# Shaping a minibinder against a barnacle kinase

The target is a non-specific serine/threonine protein kinase from Amphibalanus amphitrite, possibly a single domain of it: MAGLPDRLSAVPQKMLNVSATGATDPDQVLIDLQRELWSRGIVLKQKGYTLRGKVADPLGKAKMSFELEVCMIQSLNVVGIRRKRLEGDAWCYKRICEQVLRLAGQQTAV

The starting design is a helical minibinder of 65 residues: QSEEEELRIIEYLQLGEVVLKKAKEKKQSKEEVREAFLNAVKDESPSITSRVKRAFERELDKVYN

A model of the two together, with the target as the first chain:
Amino acid sequence: MAGLPDRLSAVPQKMLNVSATGATDPDQVLIDLQRELWSRGIVLKQKGYTLRGKVADPLGKAKMSFELEVCMIQSLNVVGIRRKRLEGDAWCYKRICEQVLRLAGQQTAV
Amino acid sequence: QSEEEELRIIEYLQLGEVVLKKAKEKKQSKEEVREAFLNAVKDESPSITSRVKRAFERELDKVYN
């Protein structure tokens, strides 16, 4: 996969929808995201540094789909995670993003 | 307010934590760090900026005593 260019300045002004981590290894963050969401029953499909996931309701109907993109925040030399809702329920999307933010915060604390 | 705004607030709070951690490593001045972070949030609505700025200033003071 070709890496997505970091579009951030010396201080990120276009950090919309990007969670900053304390990590420096984007490949490890990809692994950690997949492991964390797998533990919650969400399988992510990887294409390069982009992970796509779907959430179903109890009847198996697609409730929400989303993407997470692992990128570098060059001004800070740390890994970022860009989020995108593709379809579906905003509340469900927020729940997933909160878990991603929790993972990002754990890496900042270490 | 909106679900998206709540996510952006949390994202800015975590950005602040990373900025402060890196500021210690780079030995940046308190004012350099404050201006850089405040500039990053300047275009957000007042509901976002007020919460984020207050939280950031609190953490900034802890780092720079």

The site spans target helices (S75, L76, K94, C97, E98, L101, T108), strands (V18, A20, V78, R83) and a loop that includes M15, L16 and N17. The binder's helix 1 lies across it, with acidic residues facing target R83 and K94 at one end and nonpolar residues meeting target M15, L76 and V78 farther along.

All structures and outcomes here are computed, and none is measured in a laboratory. A script chooses the mutations, and each trial is compared with the parent sequence, meaning the best design so far.

## Helix 1 and the target's helical face

Q: In trial 1, binder L7 rests against target R83, K94 and C97, and binder Q14 hydrogen-bonds to the backbone of target L101. What happens with L7→D and Q14→W together?

A: Predicted binding is much weaker, and both mutations are dropped. The variant has no reliable pose, so its contacts cannot be read. A charge in place of a packed leucine could be costly, as could a bulky ring in place of a hydrogen-bonding amide, but this trial cannot separate them.

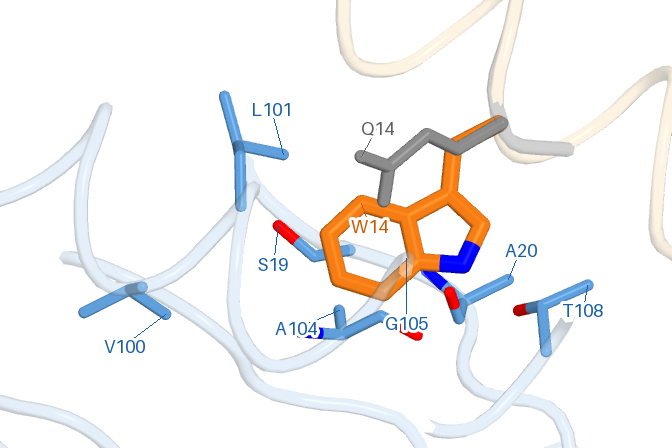
Q14→W, with the variant overlaid on the earlier pose near target A20, L101 and T108; close-ups show the old side chain in gray, the new one in orange and target residues in blue. These views use one predicted model apiece and draw its polar contacts as dashes; the description keeps to bonds found in a majority of the models.

Q: Trial 2 makes Q14→W alone, again replacing the glutamine that bonds to the target's L101 backbone. How does it fare?

A: It is strongly disfavored by the calculation, again without a dependable pose. Tryptophan probably neither fits the space nor reproduces the hydrogen bond. Since this mutation does so much damage alone, the effect of L7→D remains unknown.

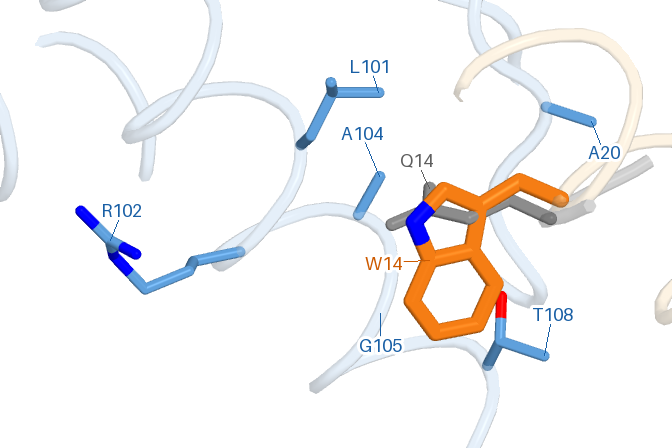
Q14→W beside target A20, L101, A104 and T108.

Q: Binder E6 forms a salt bridge with target K94. What does E6→D do in trial 3?

A: Computed binding is about the same, and the parent sequence keeps E6. Aspartate retains the salt bridge and also packs against the lysine, whose flexible side chain can presumably reach an acid of either length.

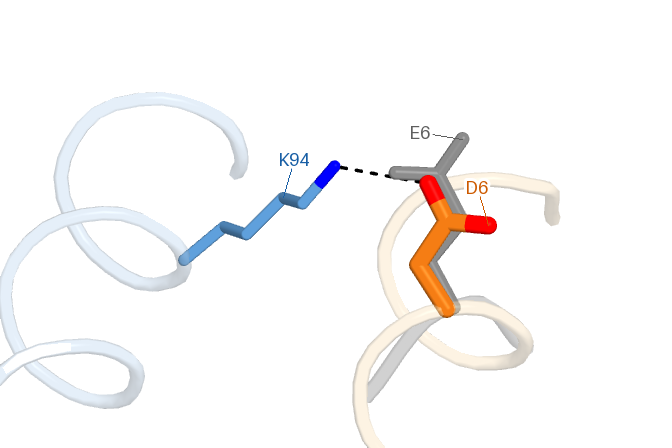
E6→D next to target K94.

## The binder's loop and both ends of helix 1

Q: Trial 4 turns to binder E44, a loop residue that only grazes target L16. What follows from E44→D?

A: Predicted binding is stronger, and D44 enters the parent sequence. Its contact with target L16 is just as faint, so the contacts do not explain the gain. Aspartate often stabilizes turns and may suit the binder's own loop.

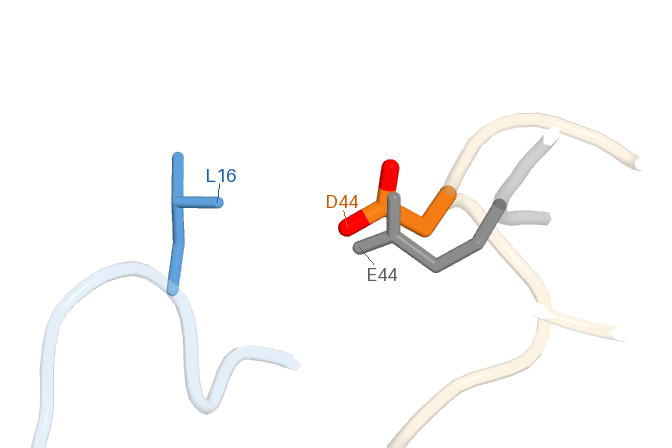
E44→D near target L16.

Q: Binder K26 hydrogen-bonds to the backbone of target S75. How does K26→S compare in trial 5?

A: The calculation shows no real preference, so K26 stays. Serine makes no lasting contact with the target, which suggests that this hydrogen bond at the rim contributes little.

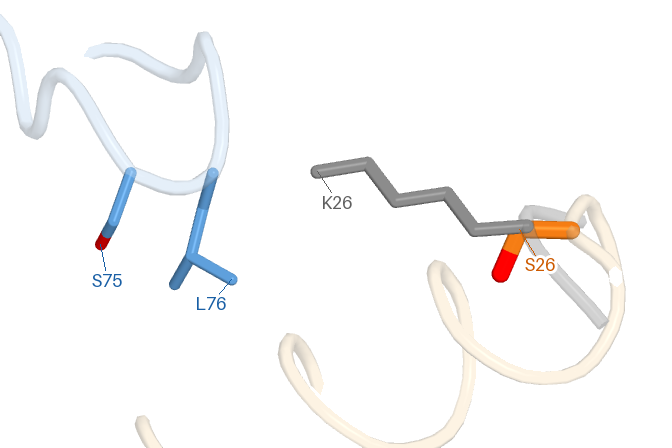
K26→S beside target S75 and L76.

Q: Trial 6 combines L7→V and R8→M. Binder L7 packs against target R83, K94 and C97, while binder R8 brushes target L16, N17 and R83. What is the result?

A: The variant is far inferior by the score and is discarded. It yields no trustworthy pose. Valine is shorter than leucine and less suited to a helix, and methionine removes a charge, but neither mutation can be blamed individually.

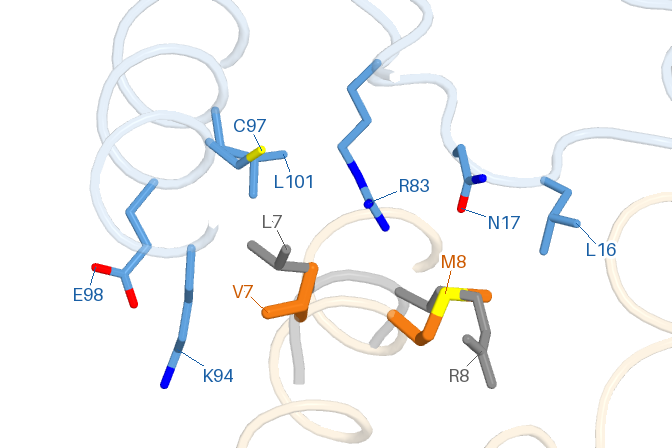
L7→V and R8→M, overlaid on the earlier pose near target L16, N17, R83, K94 and C97.

Q: Binder E3 lies against target W91 and K94. What does trial 7 show for E3→D?

A: Computed binding goes up, and the mutation is carried forward. D3 leaves target W91 but still packs against K94 and now forms a salt bridge with it. The shorter side chain may place its charge better for that lysine.

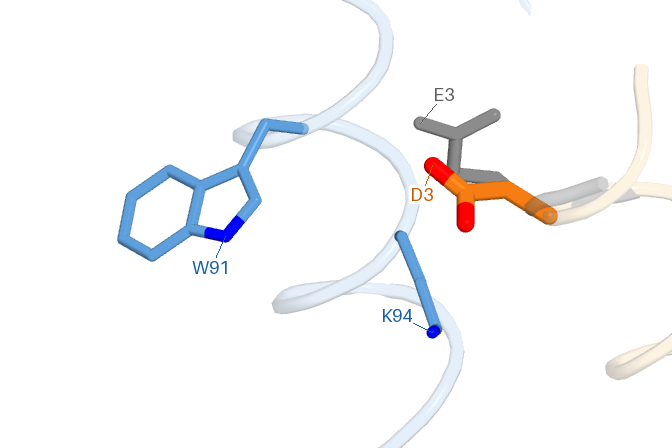
E3→D with target W91 and K94.

Q: Binder D44 has only a glancing contact with target L16. How does D44→L do in trial 8?

A: It is expected to hurt a great deal, so D44 remains. Leucine finds no stable contact with the target, despite the nonpolar neighbor. So small a contact change cannot account for the loss; the loop may depend on a polar residue, with aspartate suiting it better than glutamate.

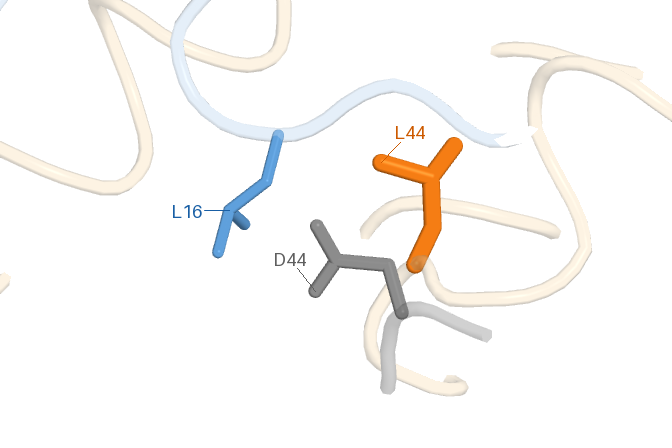
D44→L near target L16.

## The middle of the interface and the supporting helices

Q: Binder R51, in helix 3, has no consistent contact with the target. What comes of R51→I in trial 9?

A: Predicted binding is essentially unchanged, and R51 is retained. Isoleucine does not engage the target either, as might be expected this far from the site.

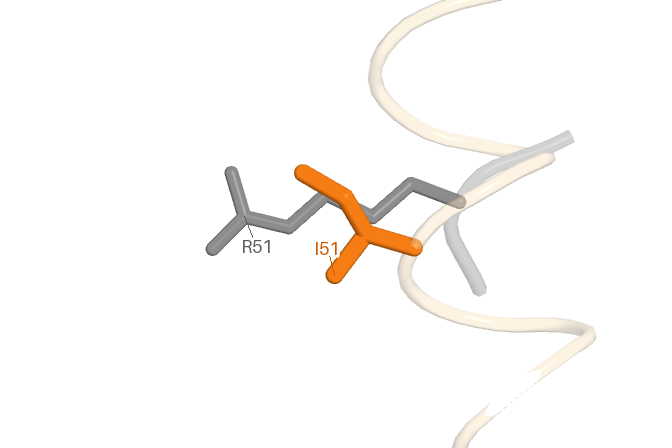
R51→I, with no target residue close enough to be drawn.

Q: Binder I10 packs against target L101. What is the effect of I10→A in trial 10?

A: The two designs are about level by the score, so the parent sequence stands. Alanine scarcely reaches target L101, but binder Q14 now packs there and may compensate. Binder D3 and E6 lose their salt bridges to target K94, and binder L7 loses its contact with it, without an evident net cost.

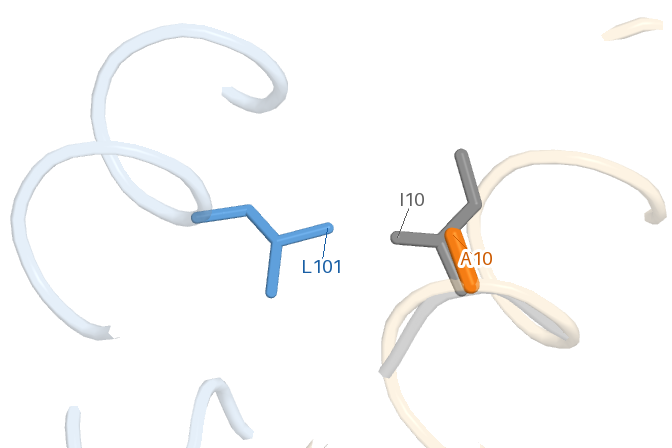
I10→A beside target L101.

Q: Trial 11 pairs I10→A with F37→Y. Binder I10 sits against target L101, and binder F37, in helix 2, makes no steady contact with the target. How does the pair fare?

A: It is favored by the calculation, and both mutations join the parent sequence. A10 again only skims target L101 while binder Q14 packs against it, but this time the K94 contacts survive. Because I10→A alone is neutral, F37→Y appears to make the difference, at least alongside A10. Tyrosine does not engage the target, so its effect may run through the binder's fold.

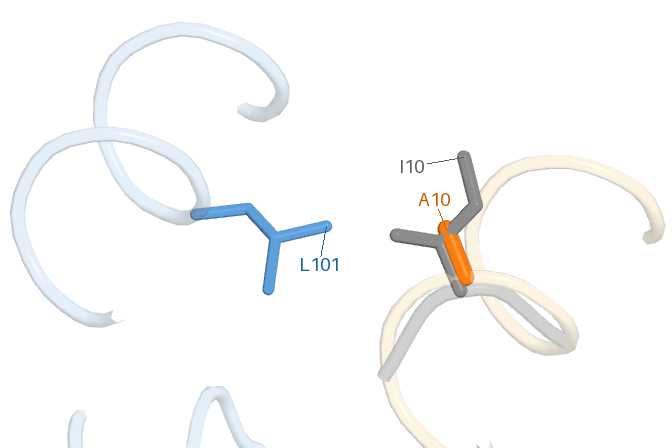
I10→A next to target L101.

Q: Trial 12 tries D44→L on the updated parent sequence, where the aspartate still just brushes target L16. What happens here?

A: Computed binding goes down, though less sharply than in trial 8, and D44 is kept. Leucine again makes no lasting target contact. The same direction in both backgrounds supports the inference that the loop itself prefers aspartate.

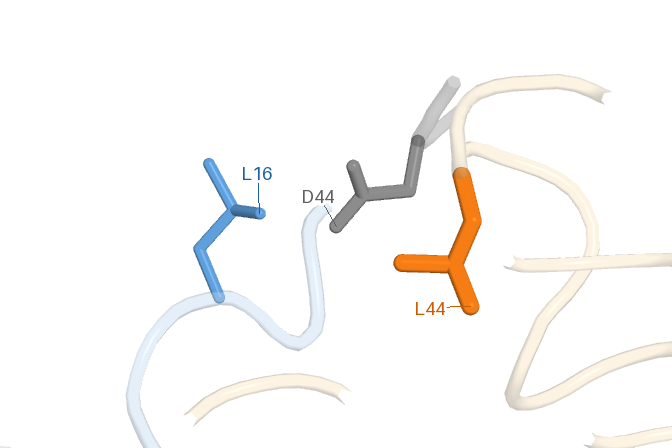
D44→L in the updated design, near target L16.

Q: Binder A10 lightly touches target L101, and binder Y12 grazes target M15 and L16. What do A10→K and Y12→F do in trial 13?

A: The variant is inferior by the score, and neither mutation is kept. K10 gains a salt bridge with target E98, F12 keeps only a faint contact with target M15, and binder V18 comes away from target T108. The new charge pair may not repay the lost packing or the missing hydroxyl, but the mutations' separate effects are unknown.

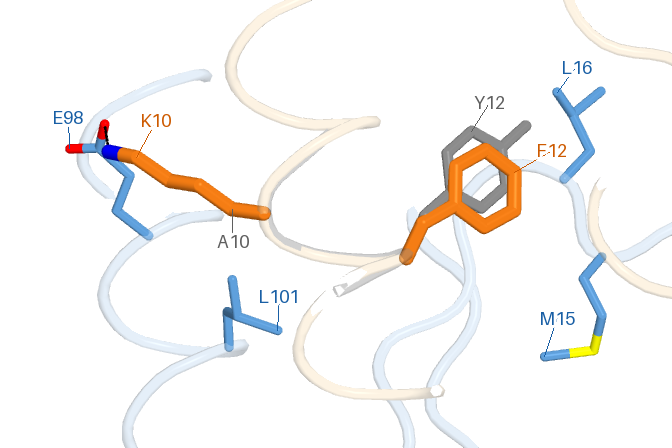
A10→K and Y12→F among target M15, L16, E98 and L101.

## The charged patch around target K94 and R83

Q: Binder D3 packs against target K94 and forms a salt bridge with it. How does D3→N compare in trial 14?

A: Predicted binding holds about steady, and D3 stays. Asparagine keeps the packing without the salt bridge. This tempers the reading of trial 7: the shorter side chain that aspartate and asparagine share may matter more than the charge.

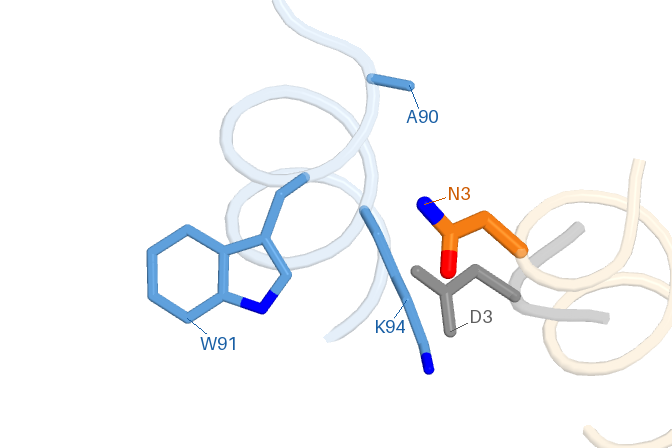
D3→N near target A90, W91 and K94.

Q: Binder E11 packs against target N17, V18, R83 and L101 and makes a salt bridge with R83. What does E11→F bring in trial 15?

A: Predicted binding is far weaker, so E11 remains. The ring keeps those packing partners and adds target S19 and C97, but cannot form the salt bridge. Binder L7 picks up target Y93, while binder Q14 packs against target A104 and trades its bond to the L101 backbone for one to T108. The added packing probably cannot make up for the lost charge pair and the displaced glutamine.

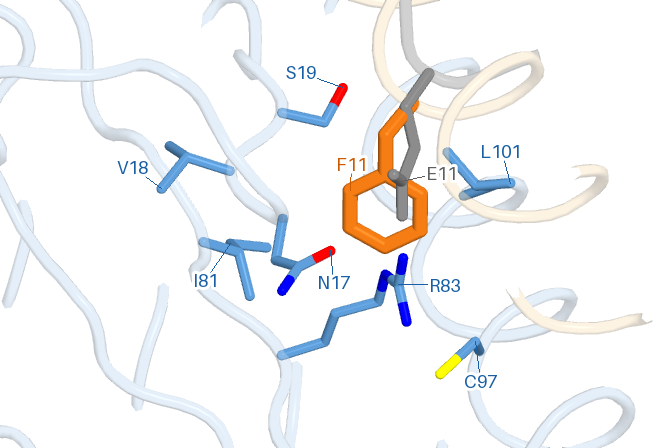
E11→F among target N17, V18, S19, R83, C97 and L101.

## The nonpolar patch around target M15 and L76

Q: In helix 2, binder A36 has no regular target contact and binder A40 rests on target M15. What happens with A36→L and A40→L in trial 16?

A: Computed binding goes up, and the parent sequence takes both mutations. L36 reaches target L76, and L40 maintains the contact with target M15. Binder K22 leaves target L76, and binder K26 loses its bond to the target's S75 backbone. The larger side chains plausibly cover this greasy surface better, though neither leucine can be credited alone.

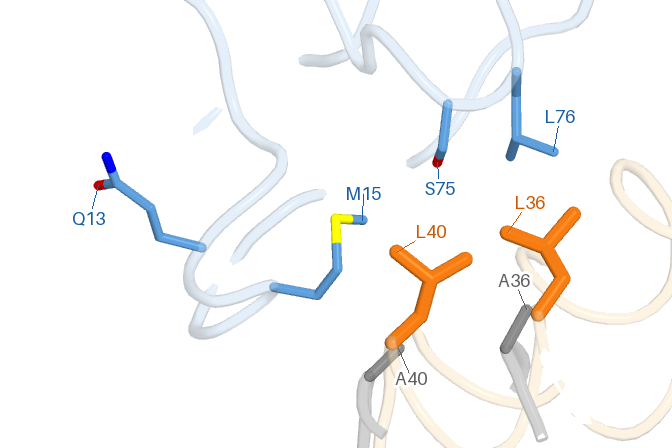
A36→L and A40→L with target Q13, M15, S75 and L76.

Q: Binder K22 now lies against target V78. What does K22→I do in trial 17?

A: It is expected neither to help nor to hurt appreciably, and K22 is kept. Isoleucine packs against target L76 instead, while binder V18 loses its contact with target V78. The packing seems to be redistributed with no net gain.

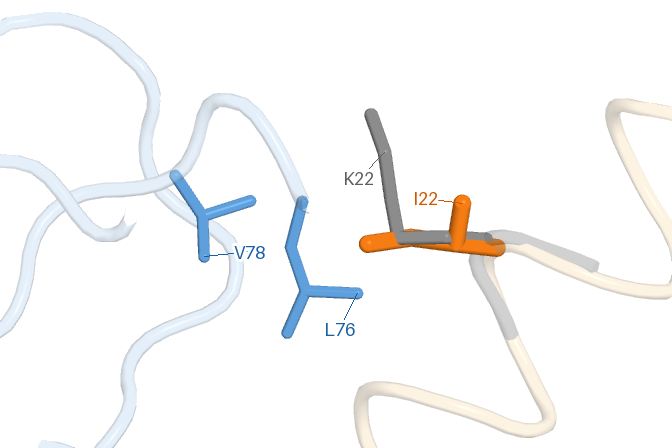
K22→I beside target L76 and V78.

## What this target wants from a binder

The best design comes from trial 16 and carries E3→D, I10→A, A36→L, F37→Y, A40→L and E44→D. It is far superior to the start by the score, with a confidently predicted interface.

Its sequence is: QSDEEELRIAEYLQLGEVVLKKAKEKKQSKEEVRELYLNLVKDDSPSITSRVKRAFERELDKVYN

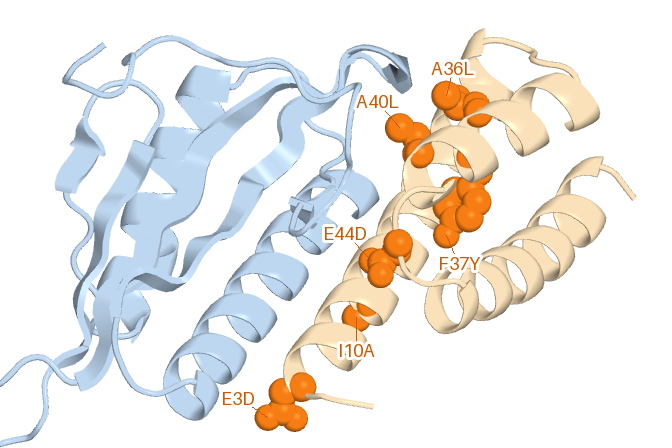
The whole final complex, with the target in pale blue, the binder in pale orange and side chains that differ from the start as orange spheres.

The predictions favor keeping the center of the binder's helix 1: an acidic E11 paired with target R83, and Q14 hydrogen-bonded to the backbones of target A20 and L101. Binder L7, against target R83, C97 and E98, is worth keeping too, although it is never changed alone. At the charged end, binder E4 pairs with target R83, while target K94 accepts either acid at binder position 6 and favors a short polar side chain at position 3.

Farther along, the modelled interface is mostly nonpolar. Binder L15 and L40 cover target M15, binder V19 and L36 meet target L76, and binder V18 lies against target A20, V78 and T108. Of these, only the leucines at 36 and 40 are tested, and only as a pair. The calculation also favors D44 in the binder's loop and Y37 alongside A10, probably for indirect reasons, and is indifferent to the substitutions tried at binder positions 22, 26 and 51.

The predictions argue against large aromatic rings at binder positions 11 and 14, leucine at 44, and the pairs L7→V with R8→M and A10→K with Y12→F. Extra contacts alone do not ensure stronger predicted binding, especially when they displace well-placed polar partners.